Designing an antibody Fv against a PaaI family thioesterase

The most distinctive residue of this site is an arginine on one of the target's β-strands, where a tyrosine, a threonine and leucines from the starting antibody's light chain all converge. The target is a PaaI family thioesterase from Hyphomicrobiales. All structures and outcomes here are computed predictions, and none comes from an experiment.

Target sequence: MNQHEQLADVTGLEFLQQMIDQEILAPMARTLGFRMVEVADGFARFEGRLTEDHFNPAGVGHGGYAATILDSALGCAVQTKLPKGTPYGTVELKVNHIRPILPECGLLTATATAIHVGRRMGTSEGRLVDENGKLLAHGSTTCMIY

Starting design: VH: EVQLQQSGPELVQPGASVKISCKTSGYTFTDYRMHWVKQSHGKSLEWIGGIRPSNDKTSYKQSFKDKATLTVDKSSSTAYMELNSLTSEDSAVYYCATRHGAYWGQGTLVTVSA VL: DILLTQSPAILSVSPGERVSFSCRASQSIDLSLHWFQQRINGSPRLLIEYATLLFSGIPSRFSGSGSGTDFTLTINSVESEDIADYYCQQLDEDPLTFGSGTKLEIK

Predicted complex (target, then binder):
């Protein structure tokens, strides 16, 4: 089913829940090895693990990995609030990197909550944490709703 | 649905040991650290320690290092806490919790007869 | 160890009022603070994760704010089901620690 058919038939929340139920990964999630594990009204959670393919030249997790998993959670949190047939796109992503991401961080969890979703714009905020709940990064996004 | 089901209440004598179980379902047991928390009557919550099921790595609050032993059985998705050398100060409700406090067991009352 | 100081110990409000709970950390913990509700004879229930993120399934009348050392939980219109003890917890470093709690009473 193509993206236009899927958006027309279901709400944003229904679409994302179907992806979880059917174990469908978005292409970027498949590429970087993280996955969406929970969605609810205004809420999304993603999980991933650091591998050597995510390292920067110094042998620590690349900031782009954190930014990408957060971008996914932040965007999906907005998407859960969208009615049928409502496309959106990210206009701004801000990420503050708090701690280096290391192999001993274990399972990484990105959680995002919608702040406001109006007719033309949606915003959300999120956190990336390690297996012990220590904060690795946090961020926010602004999405345009078409 | 995530569930953490703890073993039932214990009435024990001073000096004895007790082993509390926390059986989990509805999530991947090895993904999250399991925490144990003590709550004495009328008092706040106190973290005892945590254990990572994937590799048995433990961390304890200093005051519990000689009191509590945390273990897991991955094949049954069950976490355990053993409390040794019990005194009346160990009488409390004990909780297991996972996913950084998102999911909690129902609590296990331990009463050490005075 | 990171000390969390909650104040006041007891809050008494009328139904429909706005109420705020305070938690202060002995050192900066950035956003690494959770808020829990505990009703009588119940297990703790996660309300707010990482200072401001409303946990899945929690009513929108709950909100969290703050960062660093000073944190606030707010209920914008108290309901009778909100009668409970409220705890903050830091997750910045082991040992994890909790505040002493604030009891919410409805007059």
């Amino acid at each position: 089913m193509n993206q236009h058919e899927q958006l027309a038939d279901v709400t944003g929340l229904e679409f994302l829940q179907q992806m979880i139920d059917q174990e469908i990964l978005a292409p970027m999630a498949r590429t970087l090895g993280f996955r969406m594990v929970e969605v609810a009204d205004g809420f999304a959670r993603f999980e991933g693990r650091l591998t050597e393919d995510h390292f920067n030249p110094a042998g620590v997790g690349h900031g782009g990995y954190a930014a990408t998993i957060l971008d996914s959670a932040l965007g999906c949190a907005v998407q859960t609030k969208l009615p049928k047939g409502t496309p959106y796109g990210t206009v701004e992503l801000k990420v503050n990197h708090i701690r280096p991401i290391l192999p001993e961080c274990g399972l990484l969890t990105a959680t995002a909550t919608a702040i406001h979703v109006g007719r033309r714009m949606g915003t959300s905020e999120g956190r990336l944490v390690d297996e012990n709940g220590k904060l690795l990064a946090h961020g926010s996004t602004t999405c345009m709703i078409y | 649905e995530v569930q953490l089901q703890q073993s039932g209440p214990e009435l024990v004598q001073p000096g004895a040991s007790v082993k509390i179980s926390c059986k989990t379902s509805g999530y991947t047991f090895t993904d999250y650290r399991m925490h144990w928390v003590k709550q004495s009557h009328g008092k706040s919550l106190e973290w005892i320690g945590g254990i990572r099921p994937s590799n048995d790595k433990t961390s304890y609050k200093q005051s519990f290092k000689d009191k509590a032993t945390l273990t897991v059985d991955k094949s049954s998705s069950t976490a355990y806490m053993e409390l040794n050398s019990l005194t009346s100060e160990d009488s409390a409700v004990y909780y297991c919790a996972t996913r950084h406090g998102a999911y909690w067991g129902q609590g296990t009352l331990v009463t050490v007869s005075a | 160890d990171i000390l969390l100081t909650q104040s006041p110990a007891i809050l008494s409000v009328s139904p429909g009022e706005r109420v705020s709970f305070s938690c202060r950390a002995s050192q900066s913990i950035d956003l690494s603070l959770h808020w829990f509700q505990q009703r009588i004879n119940g297990s703790p229930r996660l309300l707010i994760e990482y200072a401001t993120l409303l946990f899945s399934g929690i009513p929108s009348r709950f909100s969290g704010s703050g960062s660093g050392t000073d944190f606030t939980l707010t209920i914008n219109s108290v309901e009778s089901e909100d009668i409970a003890d409220y705890y903050c917890q830091q997750l910045d470093e082991d040992p994890l620690t909790f505040g002493s709690g604030t009891k919410l009473e409805i007059k």

Numbering is sequential along each chain, with no antibody scheme applied. Binder residues are marked VH or VL, and that arginine is target R127. Each candidate is made from the best design so far and compared with it.

1. After VH Y103Q + VL S32R, the binder is predicted to hold the target far more loosely than the starting design does. VH Y103 in CDR-H3 has no steady target contact, and VL S32 in CDR-L1 only grazes target L135. The mutant cannot be placed reliably, so the contacts do not show which mutation is responsible. Both are dropped.

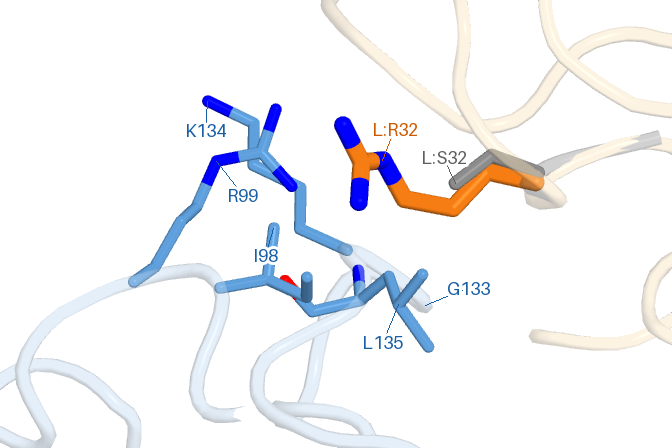
VL S32R is laid onto the earlier design's pose near target R99, K134 and L135, with the old side chain gray, the new one orange and target residues blue. Each close-up shows one of several predicted models, with close polar atoms joined by dashes; the text counts only contacts that most of the models share.

2. Predicted binding improves with VH R99L. The arginine in CDR-H3 lies against target R45, putting positive charges side by side, whereas the leucine just brushes that residue. Since the new side chain adds so little contact, the gain probably comes from removing repulsion. This candidate becomes the best design so far.

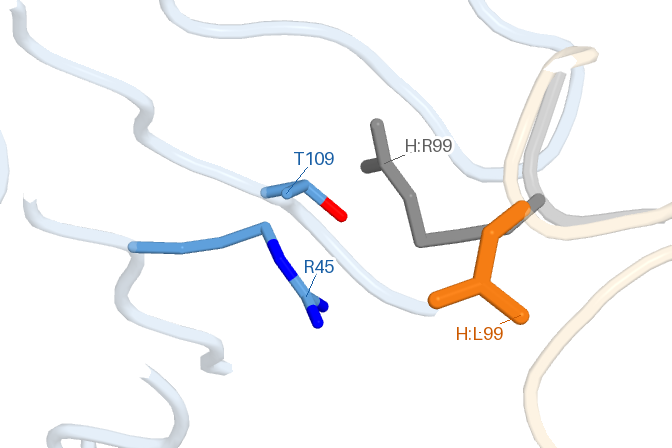
VH R99L is shown with target R45 and T109.

3. For VL T52R, the computed change in binding is a large decrease. This CDR-L2 threonine hydrogen-bonds to target E125 and R127, and with arginine there is no dependable bound arrangement. A small hydroxyl can serve both an acidic and a basic neighbour, while a long cation may crowd and repel target R127. The threonine stays.

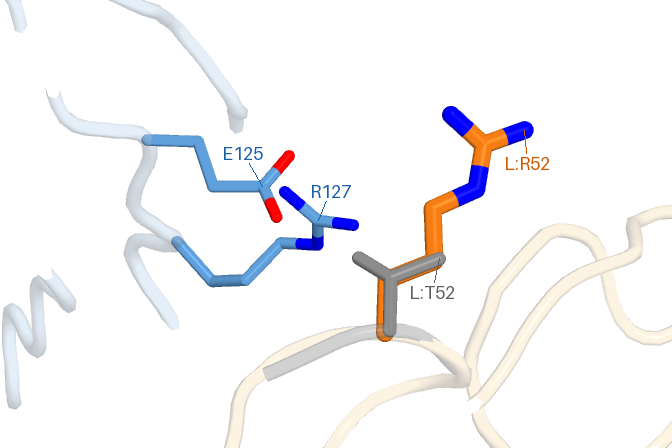
VL T52R is shown with target E125 and R127.

4. Were the binder to take on VH Y32H, binding would be expected to stay about the same. The CDR-H1 tyrosine hydrogen-bonds to target R45 and E47 and rests against target E47 and L107. Histidine retains the bond to target E47, which suggests that a smaller polar ring can do the job. With no clear gain, the tyrosine is kept.

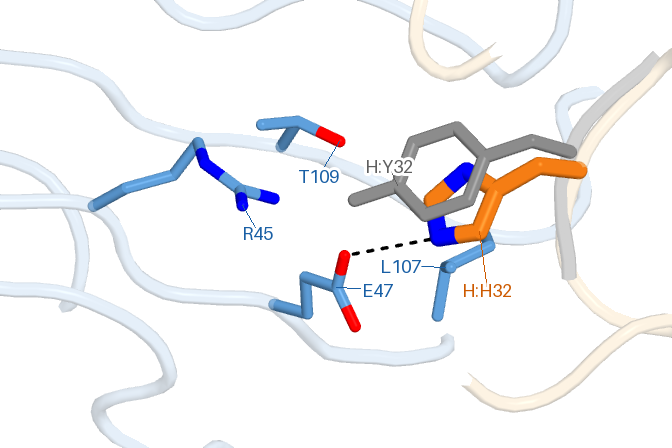
VH Y32H is shown with target R45, E47 and L107.

5. Against the best design so far, VL L53A + VL L54P loses on predicted binding. In CDR-L2, VL L53 lies across target E125, G126 and R127, a stretch that alanine hardly reaches. The backbone hydrogen bond from VL position 54 to target T113 survives the proline. Nearby, VL L31 loses its packing against target R127, VL Y50 its backbone bond to that residue, and VL T52 its bond to target E125. Either the missing bulk or the proline could be unsettling the patch, and neither is carried forward.

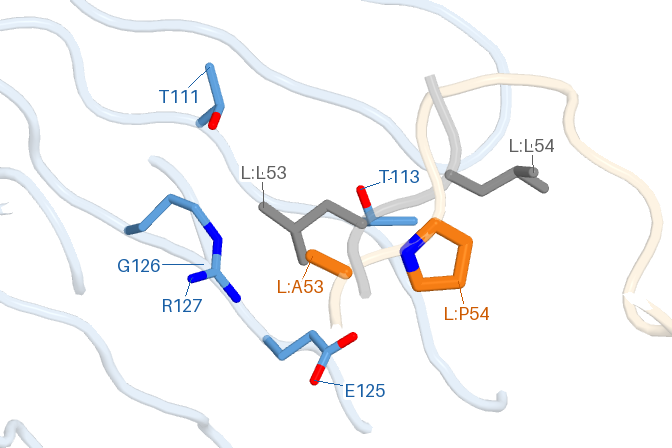
VL L53A + VL L54P is shown with target T113, E125, G126 and R127.

6. Per the model, VL F55N probably leaves affinity about where it is. The CDR-L2 phenylalanine sits against target F43, and asparagine keeps only a glancing contact. This aromatic pairing apparently contributes little, but removing it gains nothing, so the phenylalanine remains.

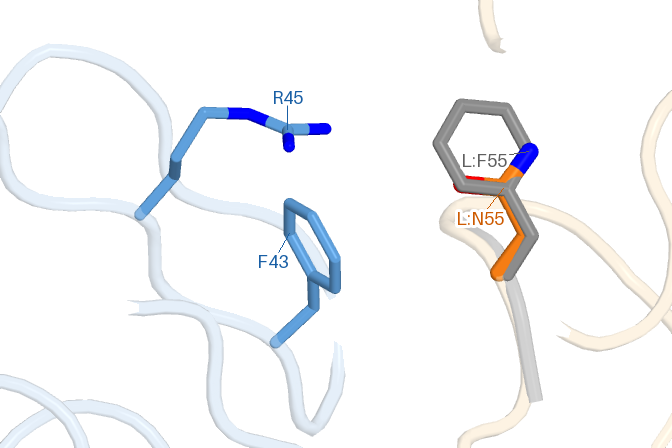
VL F55N is shown with target F43 and R45.

7. After VH H100Q, the modelled binder holds the target more loosely. The CDR-H3 histidine fits against the target loop at E131, N132 and G133 and hydrogen-bonds to the backbone of target G133. Glutamine can also form hydrogen bonds, yet it yields no convincing placement, so the flat ring may matter. The histidine is retained.

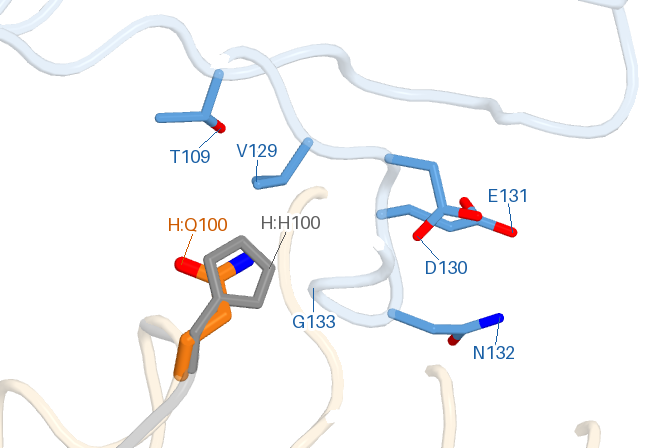
VH H100Q is shown with the target stretch from V129 to G133.

8. Predicted binding is badly impaired in the VH L99K candidate. Leucine makes only light contact with target R45, and with lysine the model cannot settle on a complex. Both arginine and lysine fare worse than leucine here, which supports the idea that positive charge beside target R45 is costly. Leucine stays.

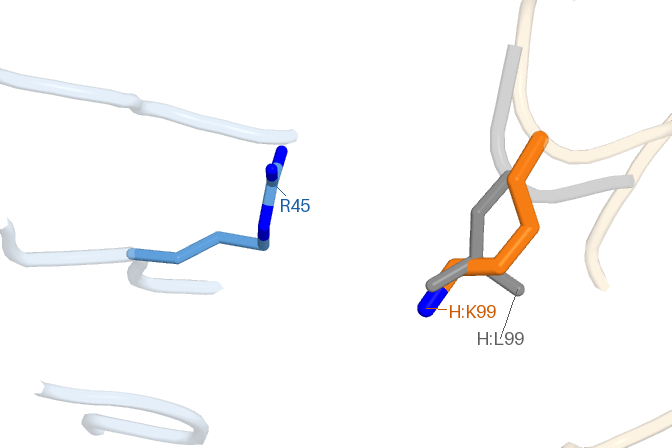
VH L99K is shown with target R45.

9. For VH R33E, the computed change in binding is an increase. The CDR-H1 arginine only skims target E131 and N132. Glutamate rests against target N132, and its backbone hydrogen-bonds to the backbone of target E131. Elsewhere, VH R52 gains a bond to the backbone of target E104, VL D92 a backbone bond to target R99, and VL D94 a salt bridge with target K134. Packing is lost between VH H100 and target N132, and between VL L31 and target L135. Such scattered changes suggest that the whole Fv seats a little differently. The mutation is carried forward.

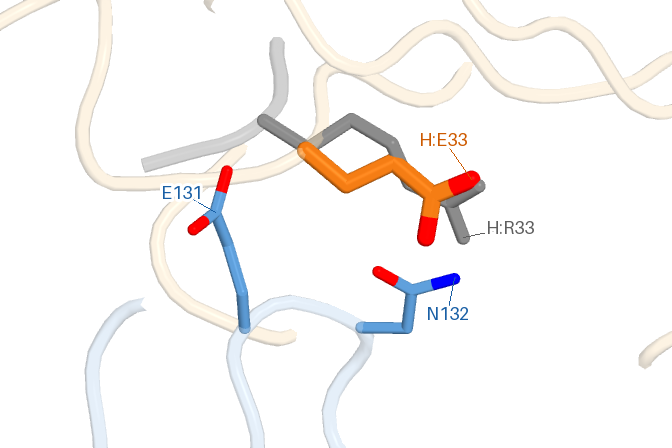
VH R33E is shown with target E131 and N132.

10. Were the binder to take on VL E49Y + VL L96F, the predicted result would be a large loss of binding. Framework residue VL E49 is at the edge of contact with target F43 and T111, as is VL L96 in CDR-L3 with target K134. The mutant has no trustworthy docked structure. The rings may be too bulky, but their effects cannot be separated, and both are discarded.

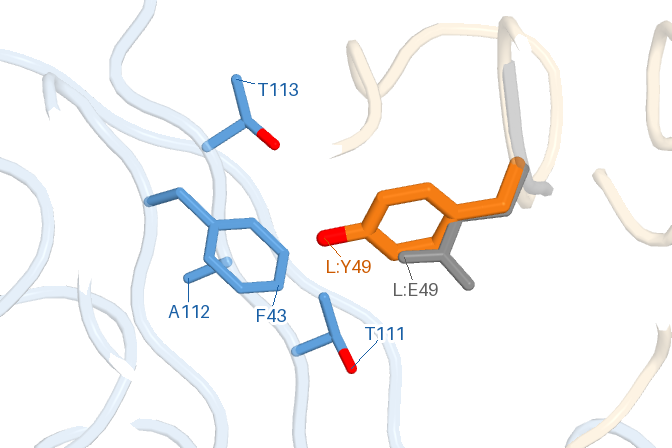
VL E49Y is laid onto the earlier design's pose near target F43, T111 and T113.

11. Against the best design so far, VH Y32R loses heavily on predicted binding. The tyrosine hydrogen-bonds to target R45 and E47 and leans on target L107, while arginine leaves the binding mode unresolved. Given that histidine is tolerated, this spot seems to suit a polar ring better than a flexible cation close to target R45. Tyrosine is kept.

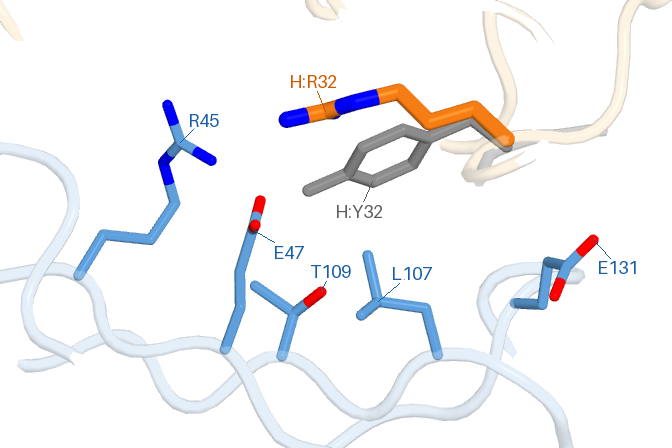
VH Y32R is laid onto the earlier design's pose near target R45, E47 and L107.

12. Per the model, VL D30M probably lowers affinity. The CDR-L1 aspartate makes faint contact with target I98, L135 and H138, and methionine settles against target I98. That looks like a useful hydrophobic contact, so the contacts do not explain the loss. The aspartate stays.

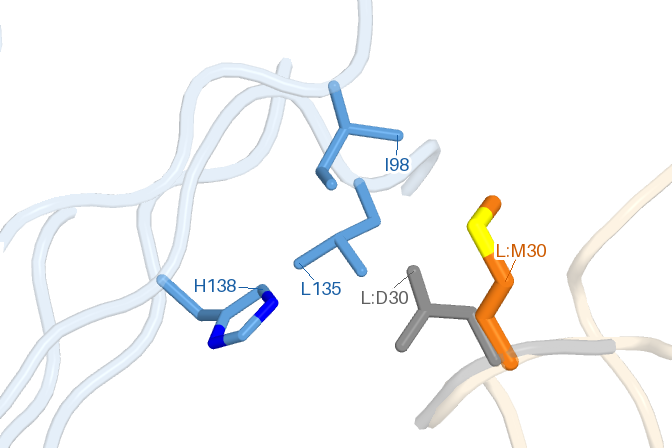
VL D30M is shown with target I98, L135 and H138.

13. After VH R52Q + VL T52K, the binder is expected to hold the target far more loosely. VH R52 in CDR-H2 forms a salt bridge with target E131 and bonds to the backbone of target E104, while VL T52 bonds to target E125 and R127. No reliable complex emerges for the mutant. The earlier VL T52R result makes the lysine a suspect, though this pair cannot prove it. Neither mutation is adopted from this candidate.

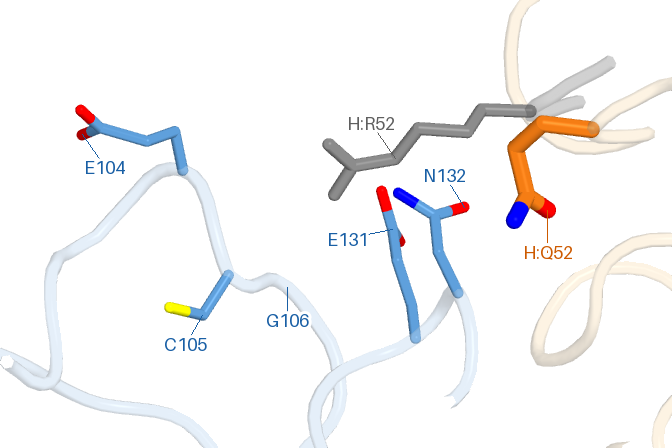
VH R52Q is shown with target E104, E131 and N132.

14. Predicted binding is impaired with VL L31V + VL S56E. Valine in CDR-L1 preserves the leucine's packing against target R127 and H138 and adds target L135. In CDR-L2, the serine hydrogen-bonds to target E38 and touches target F43, whereas glutamate brings a like charge next to target E38. VH H100 shifts its bonding from the backbone of target G133 to that of target D130 and E131, VL D30 gains a bond to target H138, and VL L53 slips off target T111. Repulsion is a plausible cause, but it is not tested alone. Both mutations are dropped.

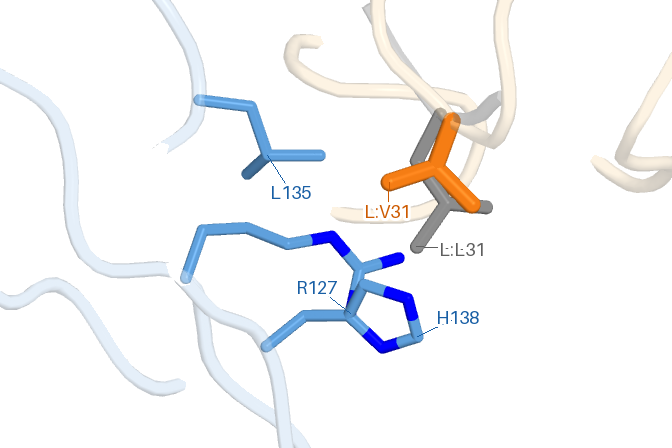
VL L31V is shown with target R127, L135 and H138.

15. For VH S54R + VL L96R, computed binding goes up. The CDR-H2 serine scarcely reaches target E131, while arginine forms a salt bridge with it and bonds to the backbone of target E104. VL R96 replaces a marginal contact with target K134 by a hydrogen bond to the backbone of target N132, despite sitting near that lysine's positive charge. VH R52 trades packing against target E131 for a bond to target N132, and VL L91 now meets target G133. The longer side chains appear to enclose this loop better, though neither can take sole credit. Both are carried forward.

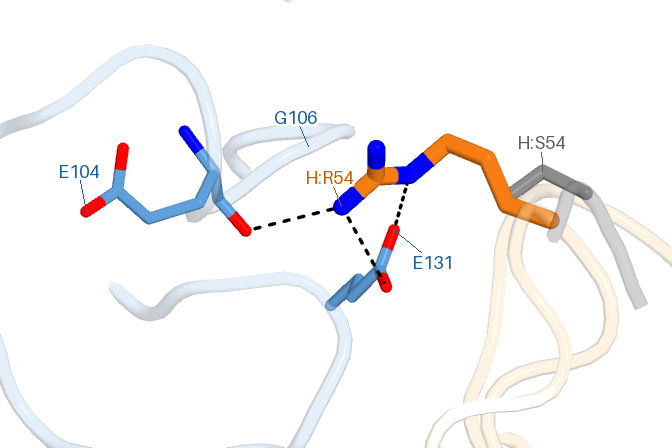
VH S54R is shown with target E104, G106 and E131.

16. Taking on VH R52Q + VL S56I brings a predicted improvement in binding. Glutamine gives up the arginine's salt bridge with target E131 and its bonds to target E104 and N132, but it hydrogen-bonds to target E131 and lies against it. VH R54 still supplies a salt bridge there, which may make the exchange affordable. Isoleucine swaps the serine's hydrogen bond to target E38 for packing across target E38, A40 and F43. The individual contributions are unknown, and the pair is kept.

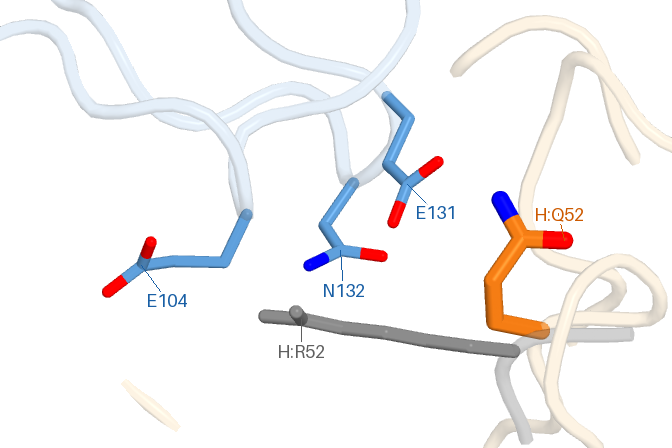
VH R52Q is shown with target E104, E131 and N132.

The best design overall is candidate 16, which carries VH R33E + R52Q + S54R + R99L and VL S56I + L96R. It is predicted to bind far better than the starting design, and its interface is modelled with confidence.

Final design: VH: EVQLQQSGPELVQPGASVKISCKTSGYTFTDYEMHWVKQSHGKSLEWIGGIQPRNDKTSYKQSFKDKATLTVDKSSSTAYMELNSLTSEDSAVYYCATLHGAYWGQGTLVTVSA VL: DILLTQSPAILSVSPGERVSFSCRASQSIDLSLHWFQQRINGSPRLLIEYATLLFIGIPSRFSGSGSGTDFTLTINSVESEDIADYYCQQLDEDPRTFGSGTKLEIK

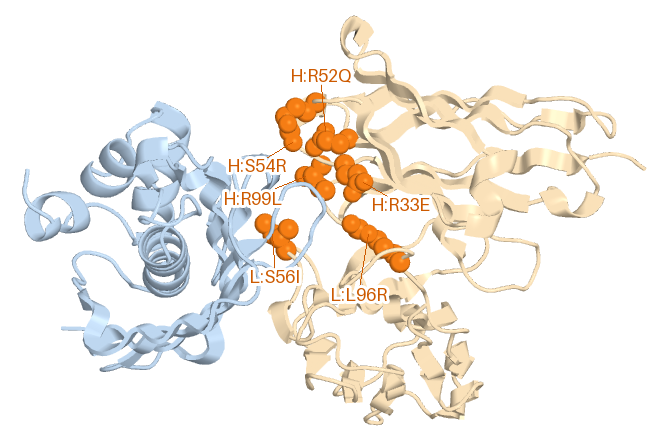
The final complex shows the target in pale blue and the binder in pale orange, with side chains that differ from the start as orange spheres.

So what does this target want? Around target E125 and R127, the predictions favor a small hydroxyl at VL T52, surrounded by the aromatic VL Y50 and the aliphatic VL L31 and VL L53. At the target loop from E131 to G133, they favor the ring of VH H100 and glutamate over arginine at VH position 33. The best design also meets that loop with polar VH Q52 and basic VH R54 and VL R96, and covers target A40 and F43 with hydrophobic VL I56, although these are only tested in pairs.

Near target R45 and E47, the predictions favor a polar ring at VH position 32 and an uncharged side chain at VH position 99. Acidic VH D31, VL D92 and VL D94 pair with target R49, R99 and K134 respectively, but are never varied. The changes to avoid, as predicted, are positive charge at VH positions 32 and 99 or VL position 52 and, less certainly, negative charge at VL position 56 or trimming VL L53 alongside a new proline.